# Substitutions in a nanobody against a ProQ/FinO domain protein

Target, a ProQ/FinO domain-containing protein from Methylosinus: MAIPESRKIFRNRAIATRVRAILEERFPQAFAPAGAEKKPLKIGIDTDILLAMPELTRRGLACALADYAWGPTYCRHVLAGAARIDLDGAPCGHVSEAEAAYAADRLKLFTKRQRKPGQPEKEAAADG

Starting nanobody: QVQLVESGGGLVQAGGSLRLSCAASGRTDDIWVMGWFRQAPGKEREFVAAIYLYTDITYYADSVKGRFTISRDNAKNTVYLQMNSLKPEDTAVYYCAARTGFSPYPLPENFDYWGQGTQVTVSS

This is the structural model for those sequences.
């Protein structure tokens, strides 16, 4: 039986909230709480998380990481040359210029005066 | 592991519309993001659009904003690219691409799976 599209989106946000709380408690050096300033994460950090916590589902983890990286407290730290952090908070790679450009464009979505016409606005679940 | 099959390419007059489809099969539960890239003869492959399947966050290249729309059908593991107001400059082979795992931005080096491509030709 297929779940309606609107209910899948609502379900993913609920999953993201629950799994983010787990990650913040288990990996406090990597995952800042809602509203706190965040550092760019290692690309592929989900593989490291699943090795340490194989009980998490790939879907739940993907929802949580997407939600974590969506909002302004993450995006404003995605600056060219900025260090990424691993699960222990240690430096692990760097943000590229191309990534920084994407993050800068995304930051524009969080001002009420610069909403793009015709695109649905996505709220960062835990950044508020 | 993941196979991607594009369809919907063809020949169209400038100002016309086409809709591309990309069906994913295999280990589709792991797909984080799906998107479209294109490559014109003699040019490098360039980003067109992407959609993050868990959040519906979308990205578009500046050259297609307002004309192209990416969407998905979760029941069919299929992503669509609606292309409106087509220009001759949109002529290219369009490739579907997908990634499993964390990558918050749709950089081409972050996509692990690629389709065979579908030709789109826009005549003057």
């Amino acid at each position: 039986m297929a779940i309606p599209e609107s209910r899948k989106i609502f379900r993913n946000r609920a999953i993201a909230t629950r799994v983010r709380a787990i990650l913040e408690e288990r990996f406090p050096q990597a995952f800042a709480p809602a509203g706190a300033e965040k550092k760019p994460l290692k690309i592929g950090i989900d593989t490291d998380i699943l090795l340490a916590m194989p009980e998490l589902t790939r879907r739940g983890l993907a929802c949580a990481l997407a939600d974590y990286a969506w909002g302004p407290t993450y995006c404003r730290h995605v600056l060219a040359g900025a260090a990424r952090i691993d699960l222990d908070g240690a430096p692990c790679g760097h943000v590229s210029e191309a990534e920084a450009a994407y993050a800068a464009d995304r930051l524009k979505l969080f001002t009420k005066r610069q909403r793009k016409p015709g695109q649905p606005e996505k709220e960062a679940a835990a950044d508020g | 592991q993941v196979q991607l099959v594009e369809s919907g390419g063809g020949l169209v007059q400038a100002g016309g519309s086409l809709r591309l489809s990309c069906a994913a099969s295999g280990r589709t539960d792991d797909i984080w993001v799906m998107g479209w890239f294109r490559q014109a003869p003699g040019k490098e492959r360039e980003f067109v659009a992407a959609i993050y399947l868990y959040t519906d966050i979308t990205y578009y290249a500046d050259s297609v904003k307002g004309r192209f729309t990416i969407s998905r059908d979760n029941a069919k593991n299929t992503v669509y690219l609606q292309m409106n107001s087509l220009k001759p400059e949109d002529t290219a082979v369009y490739y579907c691409a997908a990634r499993t795992g964390f990558s918050p931005y749709p950089l081409p080096e972050n996509f692990d799976y690629w389709g065979q491509g579908t030709q789109v030709t826009v005549s003057s």

The site is largely helical, with an adjoining loop at target residues 41–44. The nanobody's CDR1 lies near target Arg58 and Leu65, and CDR2 near Arg59 and Trp70. CDR3 reaches both the loop and the helix carrying Glu99 and Tyr102. Numbering is sequential along each chain, not by an antibody scheme.

Every structure and effect on binding here comes from computation, not experiment. Each step substitutes binder residues in the reference, the best design so far.

## Step 1: Leu107Arg

Will Leu107Arg let the binder engage the target more strongly?

Result: No, less strongly, by prediction. Leu107 in CDR3 rests against target Ala98, Glu99 and Tyr102, whereas arginine only grazes Ala98 and the pose shifts. Despite the nearby glutamate, this spot seems to suit nonpolar packing better than a long, charged chain. The reference stays.

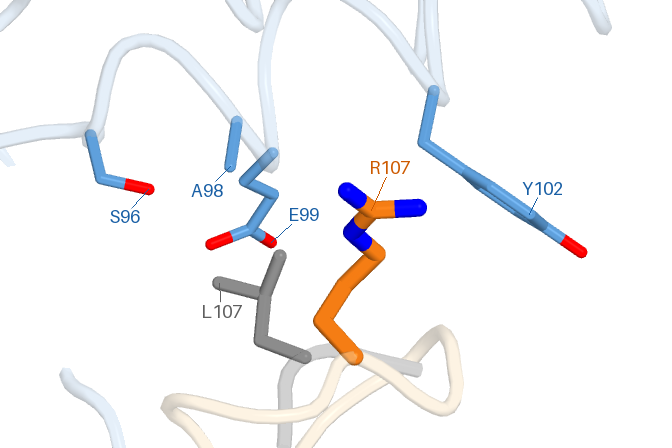
Leu107Arg by target Ala98, Glu99 and Tyr102, with the old side chain gray, the new one orange and target residues blue. These views use one predicted model apiece and draw its polar contacts as dashes; the discussion ignores those that don't recur across predictions.

## Step 2: Leu53Ala, Tyr59Pro and Phe102Gly

Is this variant predicted to be a stronger binder, a weaker binder or unchanged?

Result: A far weaker predicted binder, with no reliable placement on the target. Glycine removes the Phe102 ring that lies against target residues 41–46, Leu65 and Ala69. Proline removes Tyr59's packing on target Tyr102 and may distort the backbone, while Leu53 has no steady contact to lose. The missing Phe102 ring is a plausible cause, but is not tested alone. The reference stays.

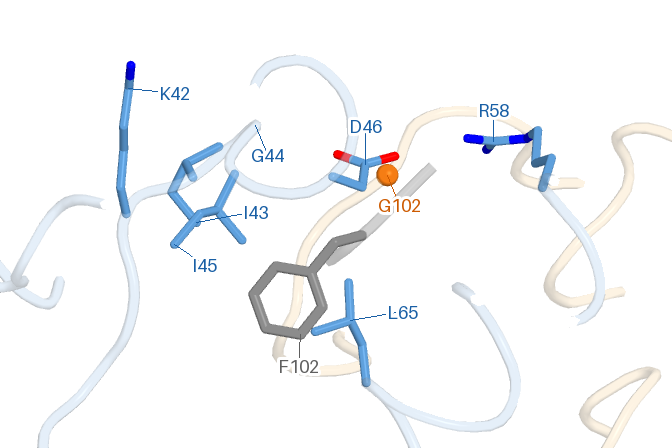
Phe102Gly by target Ile43, Ile45, Asp46 and Leu65.

## Step 3: Gly101His

Suppose Gly101His were present. Would this become a poorer binder?

Result: No, it is predicted to be about as good. Gly101 in CDR3 only brushes target Asp46. Histidine packs on target Gly44, but the pose shifts and binder Phe102 loses target Leu41, Ile45 and Ala69. Gains and losses may cancel. The reference stays.

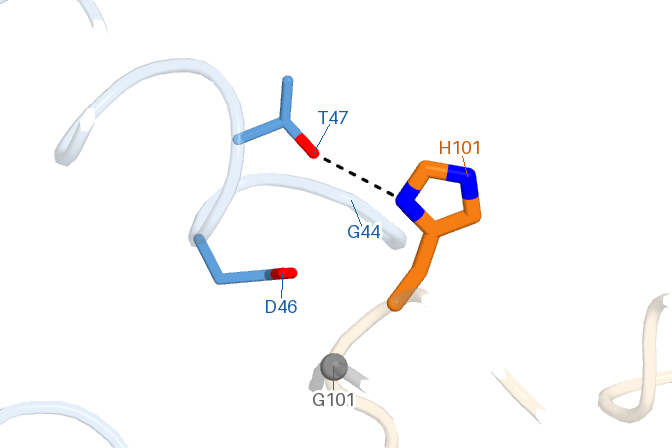
Gly101His by target Gly44, Asp46 and Thr47.

## Step 4: Leu53Gln, Gly101Ala and Leu107Gly

Do these substitutions reduce binding?

Result: Yes, predicted binding falls sharply, and the model finds no convincing pose. Glycine strips away Leu107's packing on target Ala98, Glu99 and Tyr102. Leu53 and Gly101 have little target contact, but could help shape their loops. Any of the three may contribute, and the reference stays.

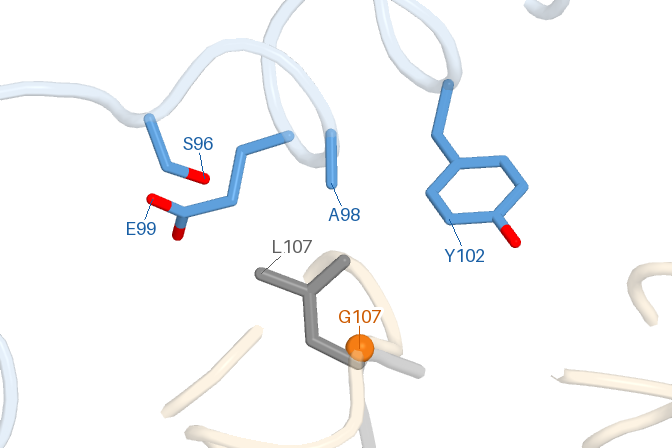
Leu107Gly by target Ala98, Glu99 and Tyr102.

## Step 5: Tyr105Phe and Leu107Ile

Judge this variant: does binding drop?

Result: No, predicted binding climbs greatly. In a shifted pose, Phe105 in CDR3 keeps tyrosine's contacts with target Glu99, Tyr102 and Ala103, and also packs on Tyr74, Cys75, Val78 and Arg106. Ile107 keeps leucine's partners. Shedding the hydroxyl plausibly lets the ring settle into a largely nonpolar pocket, although neither substitution is isolated. Both enter the reference.

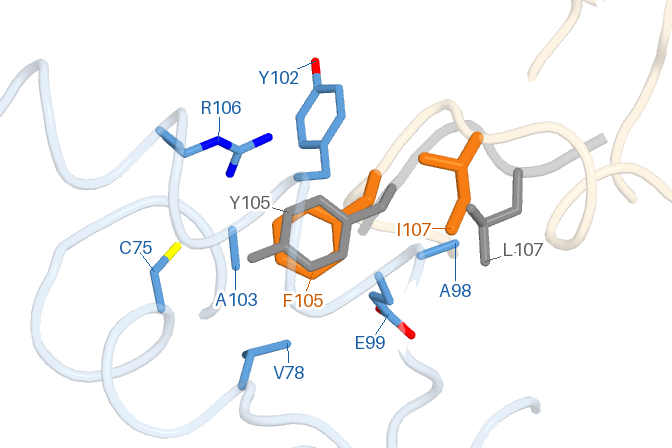
Tyr105Phe and Leu107Ile by target Cys75, Val78, Glu99 and Tyr102.

## Step 6: Gly101His

Will Gly101His let this reference engage the target more strongly?

Result: No, less strongly in the model. Where glycine skims target Asp46, histidine hydrogen-bonds to Thr47, while binder Trp32 loses its packing on target Arg58. The new bond apparently does not repay the cost of fitting a larger residue. The reference stays.

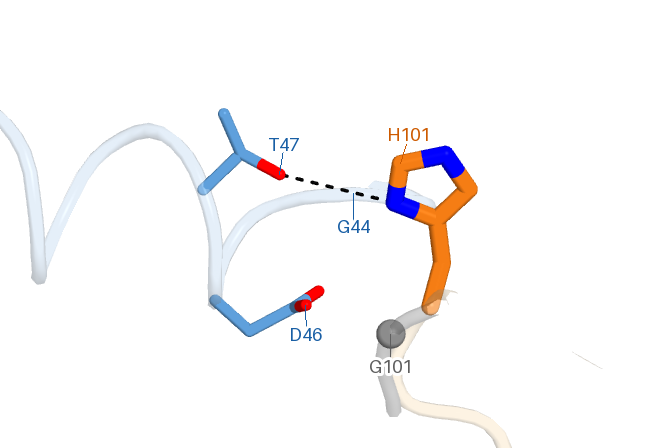
Gly101His by target Gly44, Asp46 and Thr47.

## Step 7: Gly101Ile

Sort Gly101Ile: stronger binder, weaker binder or no change?

Result: A weaker binder, as computed. Isoleucine packs on target Ile43 and Gly44, and binder Phe102 gains contacts with that loop. However, binder Trp32 loses target Arg58, Thr55 loses Ala62 and Phe102 loses Ala66. Bulk here may draw the binder toward the loop at the helix's expense. The reference stays.

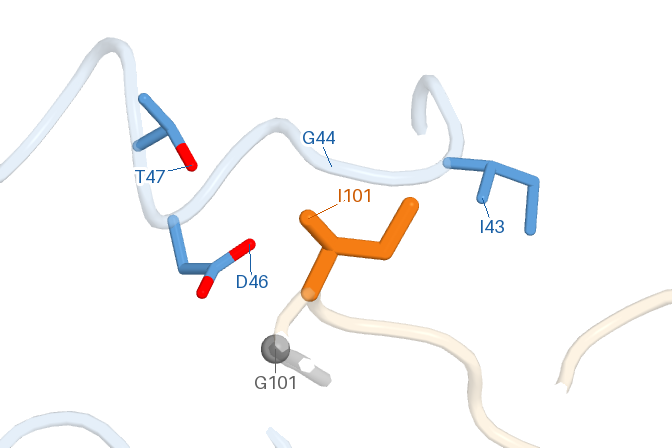
Gly101Ile by target Ile43, Gly44 and Asp46.

## Step 8: Tyr54Glu

Suppose Tyr54Glu were present. Would this become a poorer binder?

Result: Yes, a far poorer one by prediction. Tyr54 in CDR2 packs on target Arg58 and Arg59. Glutamate keeps the Arg59 packing and backbone hydrogen bond and touches Ala62, but loses Arg58 and forms no salt bridge. These arginines seem to favor a broad aromatic surface over an opposite charge. The reference stays.

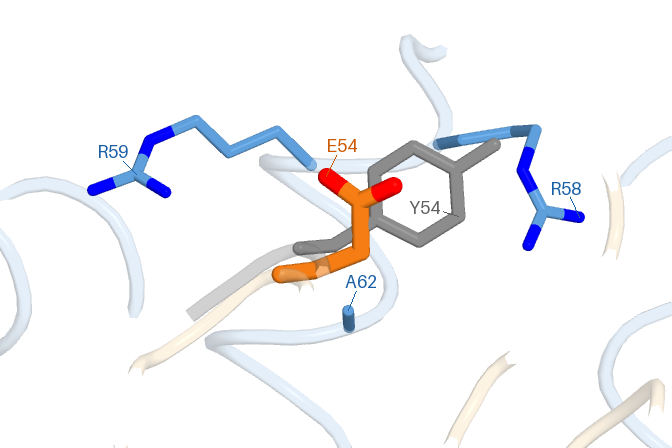
Tyr54Glu by target Arg58, Arg59 and Ala62.

## Step 9: Phe102Trp

Does Phe102Trp reduce binding?

Result: No, it increases predicted binding. In this reference, Phe102 packs on target Asp46, Leu65, Ala66 and Ala69. As the pose shifts, tryptophan gives up Ala66 but reaches Leu41 and Ile45, keeping the backbone hydrogen bond to Asp46. Its larger ring probably fills the hydrophobic space between loop and helix better. Trp102 enters the reference.

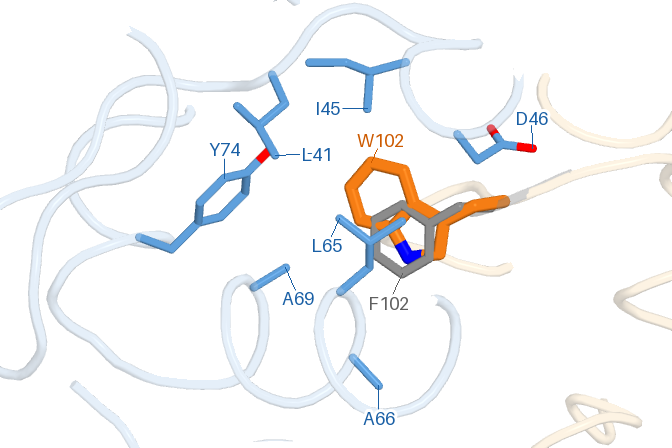
Phe102Trp by target Leu41, Ile45, Asp46 and Leu65.

## Step 10: Thr55Gln, Tyr59Asp and Ile107Val

Judge this variant: does binding drop?

Result: No, modelled binding climbs. Gln55 in CDR2 keeps threonine's contacts with target Asn12, Ala62 and Cys63. It adds packing on Asn12, a backbone hydrogen bond to Arg11 and a hydrogen bond to Ala62's backbone, which suits a longer side chain ending in an amide.

Asp59 trades tyrosine's packing on target Trp70 for a hydrogen bond to Tyr102, while binder Tyr52 and Ile57 now pack on Trp70. Val107 keeps isoleucine's partners. The credit cannot be divided here, and all three enter the reference.

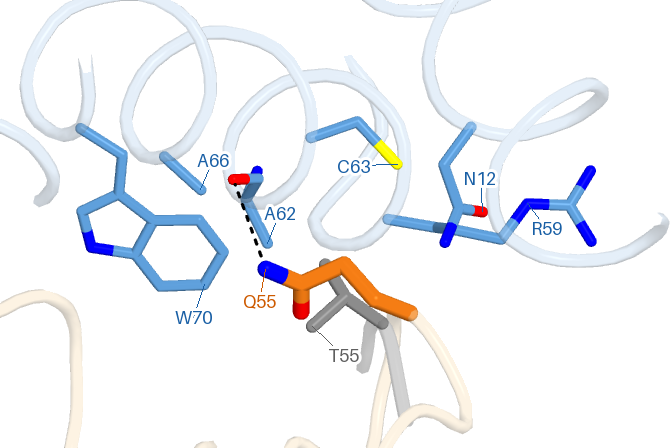
Thr55Gln by target Asn12, Ala62 and Cys63.

## Step 11: Asp30Ser, Asp59Tyr and Val107Ile

Will these substitutions let the binder engage the target more strongly?

Result: No, about as strongly in the prediction. Ser30 in CDR1 loses the salt bridge to target Arg58, Tyr59 returns from target Tyr102 to Trp70, and Ile107 packs as valine does. Reversing two of step 10's substitutions with little effect points to Gln55 as that step's main contributor, though effects could offset one another. The reference stays.

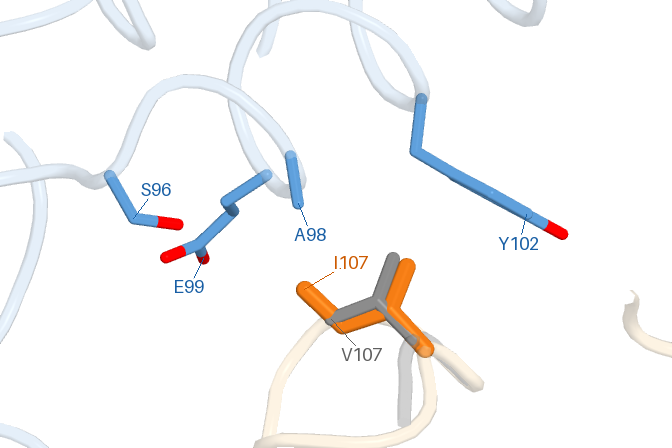
Val107Ile by target Ala98, Glu99 and Tyr102.

## Step 12: Asp30Ser

Sort Asp30Ser alone: stronger binder, weaker binder or no change?

Result: Essentially no predicted change. Serine gives up the salt bridge and makes only glancing contact with target Arg58. The bridge may be worth little because water competes for both charges, or a new one between binder Asp59 and target Lys122 may compensate. The reference stays.

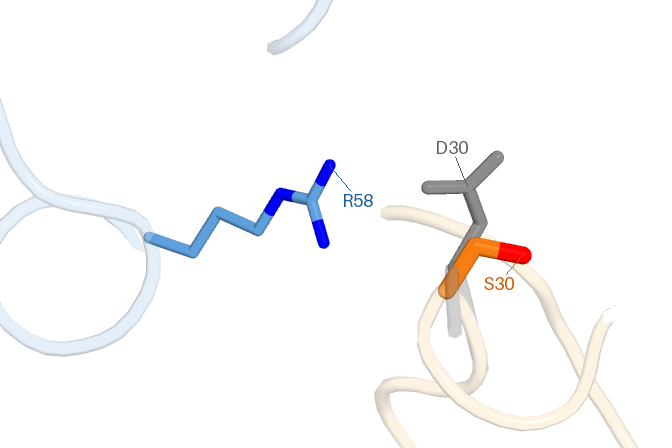
Asp30Ser by target Arg58.

## Step 13: Ile57Phe and Phe105Leu

Suppose both were present. Would this become a poorer binder?

Result: Yes, it is expected to be poorer. Phe57 in CDR2 packs on target Trp70 as isoleucine does, though binder Tyr52 loses that contact. Leu105 keeps target Glu99, Tyr102 and Ala103 but loses Trp70, Tyr74, Cys75 and Val78. An underfilled pocket is a likely explanation, although Phe57 may contribute. The reference stays.

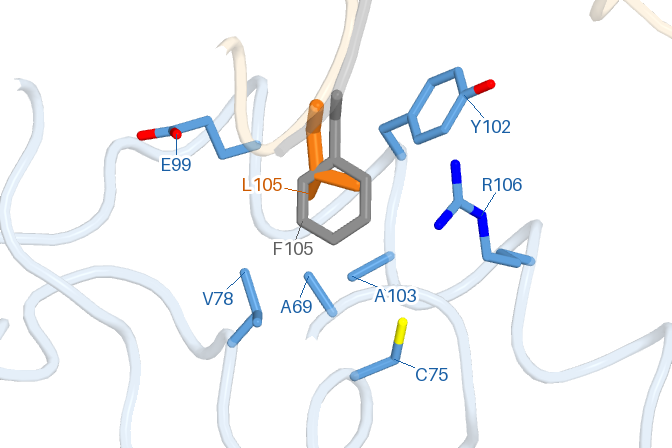
Phe105Leu by target Cys75, Val78, Glu99 and Tyr102.

## Step 14: Gln55Thr, Gly101His and Val107Ile

Do these substitutions reduce binding?

Result: Yes, they reduce computed binding. Thr55 still packs on target Ala62 and Cys63 but loses glutamine's hydrogen bonds. His101 bonds to target Thr47, and Ile107 keeps valine's partners. The loss fits a useful role for Gln55, but histidine adopts the same bond as in step 6 and may share responsibility. The reference stays.

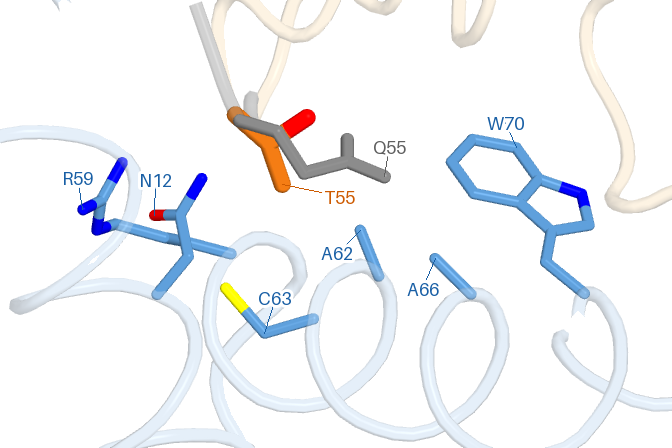
Gln55Thr by target Asn12, Ala62 and Cys63.

## Step 15: Asp29Glu and Gly101His

Judge this variant: does binding drop?

Result: No, predicted binding holds steady. Glu29 in CDR1 loses aspartate's backbone hydrogen bond to target Arg58. His101 packs on target Gly44, and binder Trp102 gains a backbone hydrogen bond there, while Phe105 loses target Glu99. These exchanges seem to balance. The reference stays.

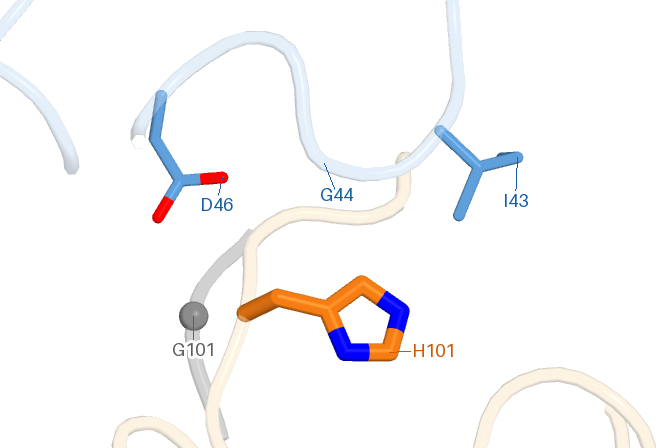
Gly101His by target Ile43, Gly44 and Asp46.

## Step 16: Gly101His

Will Gly101His alone let this reference engage the target more strongly?

Result: No, about as strongly in the model. Histidine packs on target Ile43 and Gly44, beyond glycine's reach, but binder Asp29 and Gln55 lose hydrogen bonds to target Arg58 and Ala62. Again, contact gained at the loop appears to be paid for elsewhere. The reference stays.

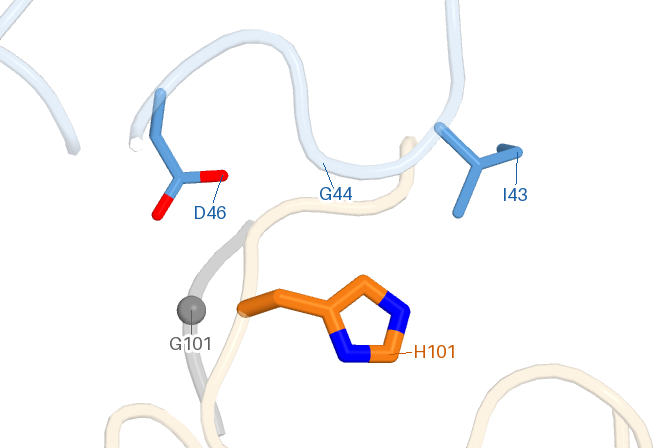
Gly101His by target Ile43, Gly44 and Asp46.

## What this target wants from a binder

The best design comes from step 10 and carries Thr55Gln, Tyr59Asp, Phe102Trp, Tyr105Phe and Leu107Val. It has a confidently modelled interface and far stronger predicted binding than the start.

Its sequence: QVQLVESGGGLVQAGGSLRLSCAASGRTDDIWVMGWFRQAPGKEREFVAAIYLYQDITDYADSVKGRFTISRDNAKNTVYLQMNSLKPEDTAVYYCAARTGWSPFPVPENFDYWGQGTQVTVSS

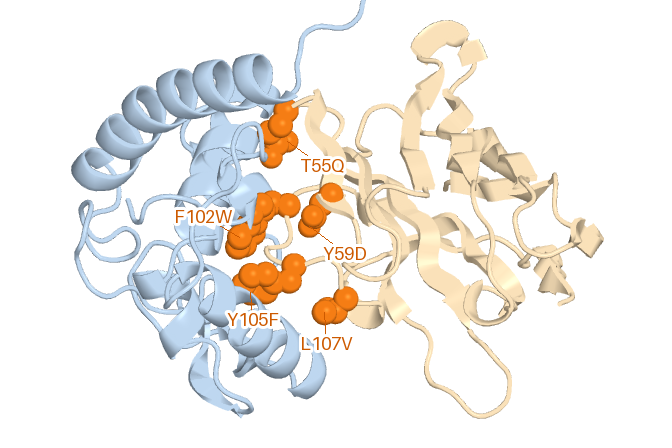
The whole final complex, with the target pale blue, the binder pale orange and side chains that differ from the start as orange spheres.

The predictions favor three aromatic anchors on the binder. Trp102 lies against target Leu41, Ile45 and Leu65, and Tyr54 against target Arg58 and Arg59. Phe105, though never tested alone, sits among target Trp70, Tyr74, Cys75, Val78 and Tyr102.

Around these, they favor a nonpolar side chain such as valine or isoleucine at binder position 107, and probably glutamine at 55 to hydrogen-bond with target Arg11, Asn12 and Ala62. Binder positions 29, 30 and 59 appear more tolerant.

They disfavor glutamate at binder position 54 and arginine at 107, even beside opposite charges. Bulk at 101 is neutral at best. Less certainly, because these come with other substitutions, they also argue against shrinking 102 or 105, placing glycine at 107 or proline at 59, and replacing Leu53.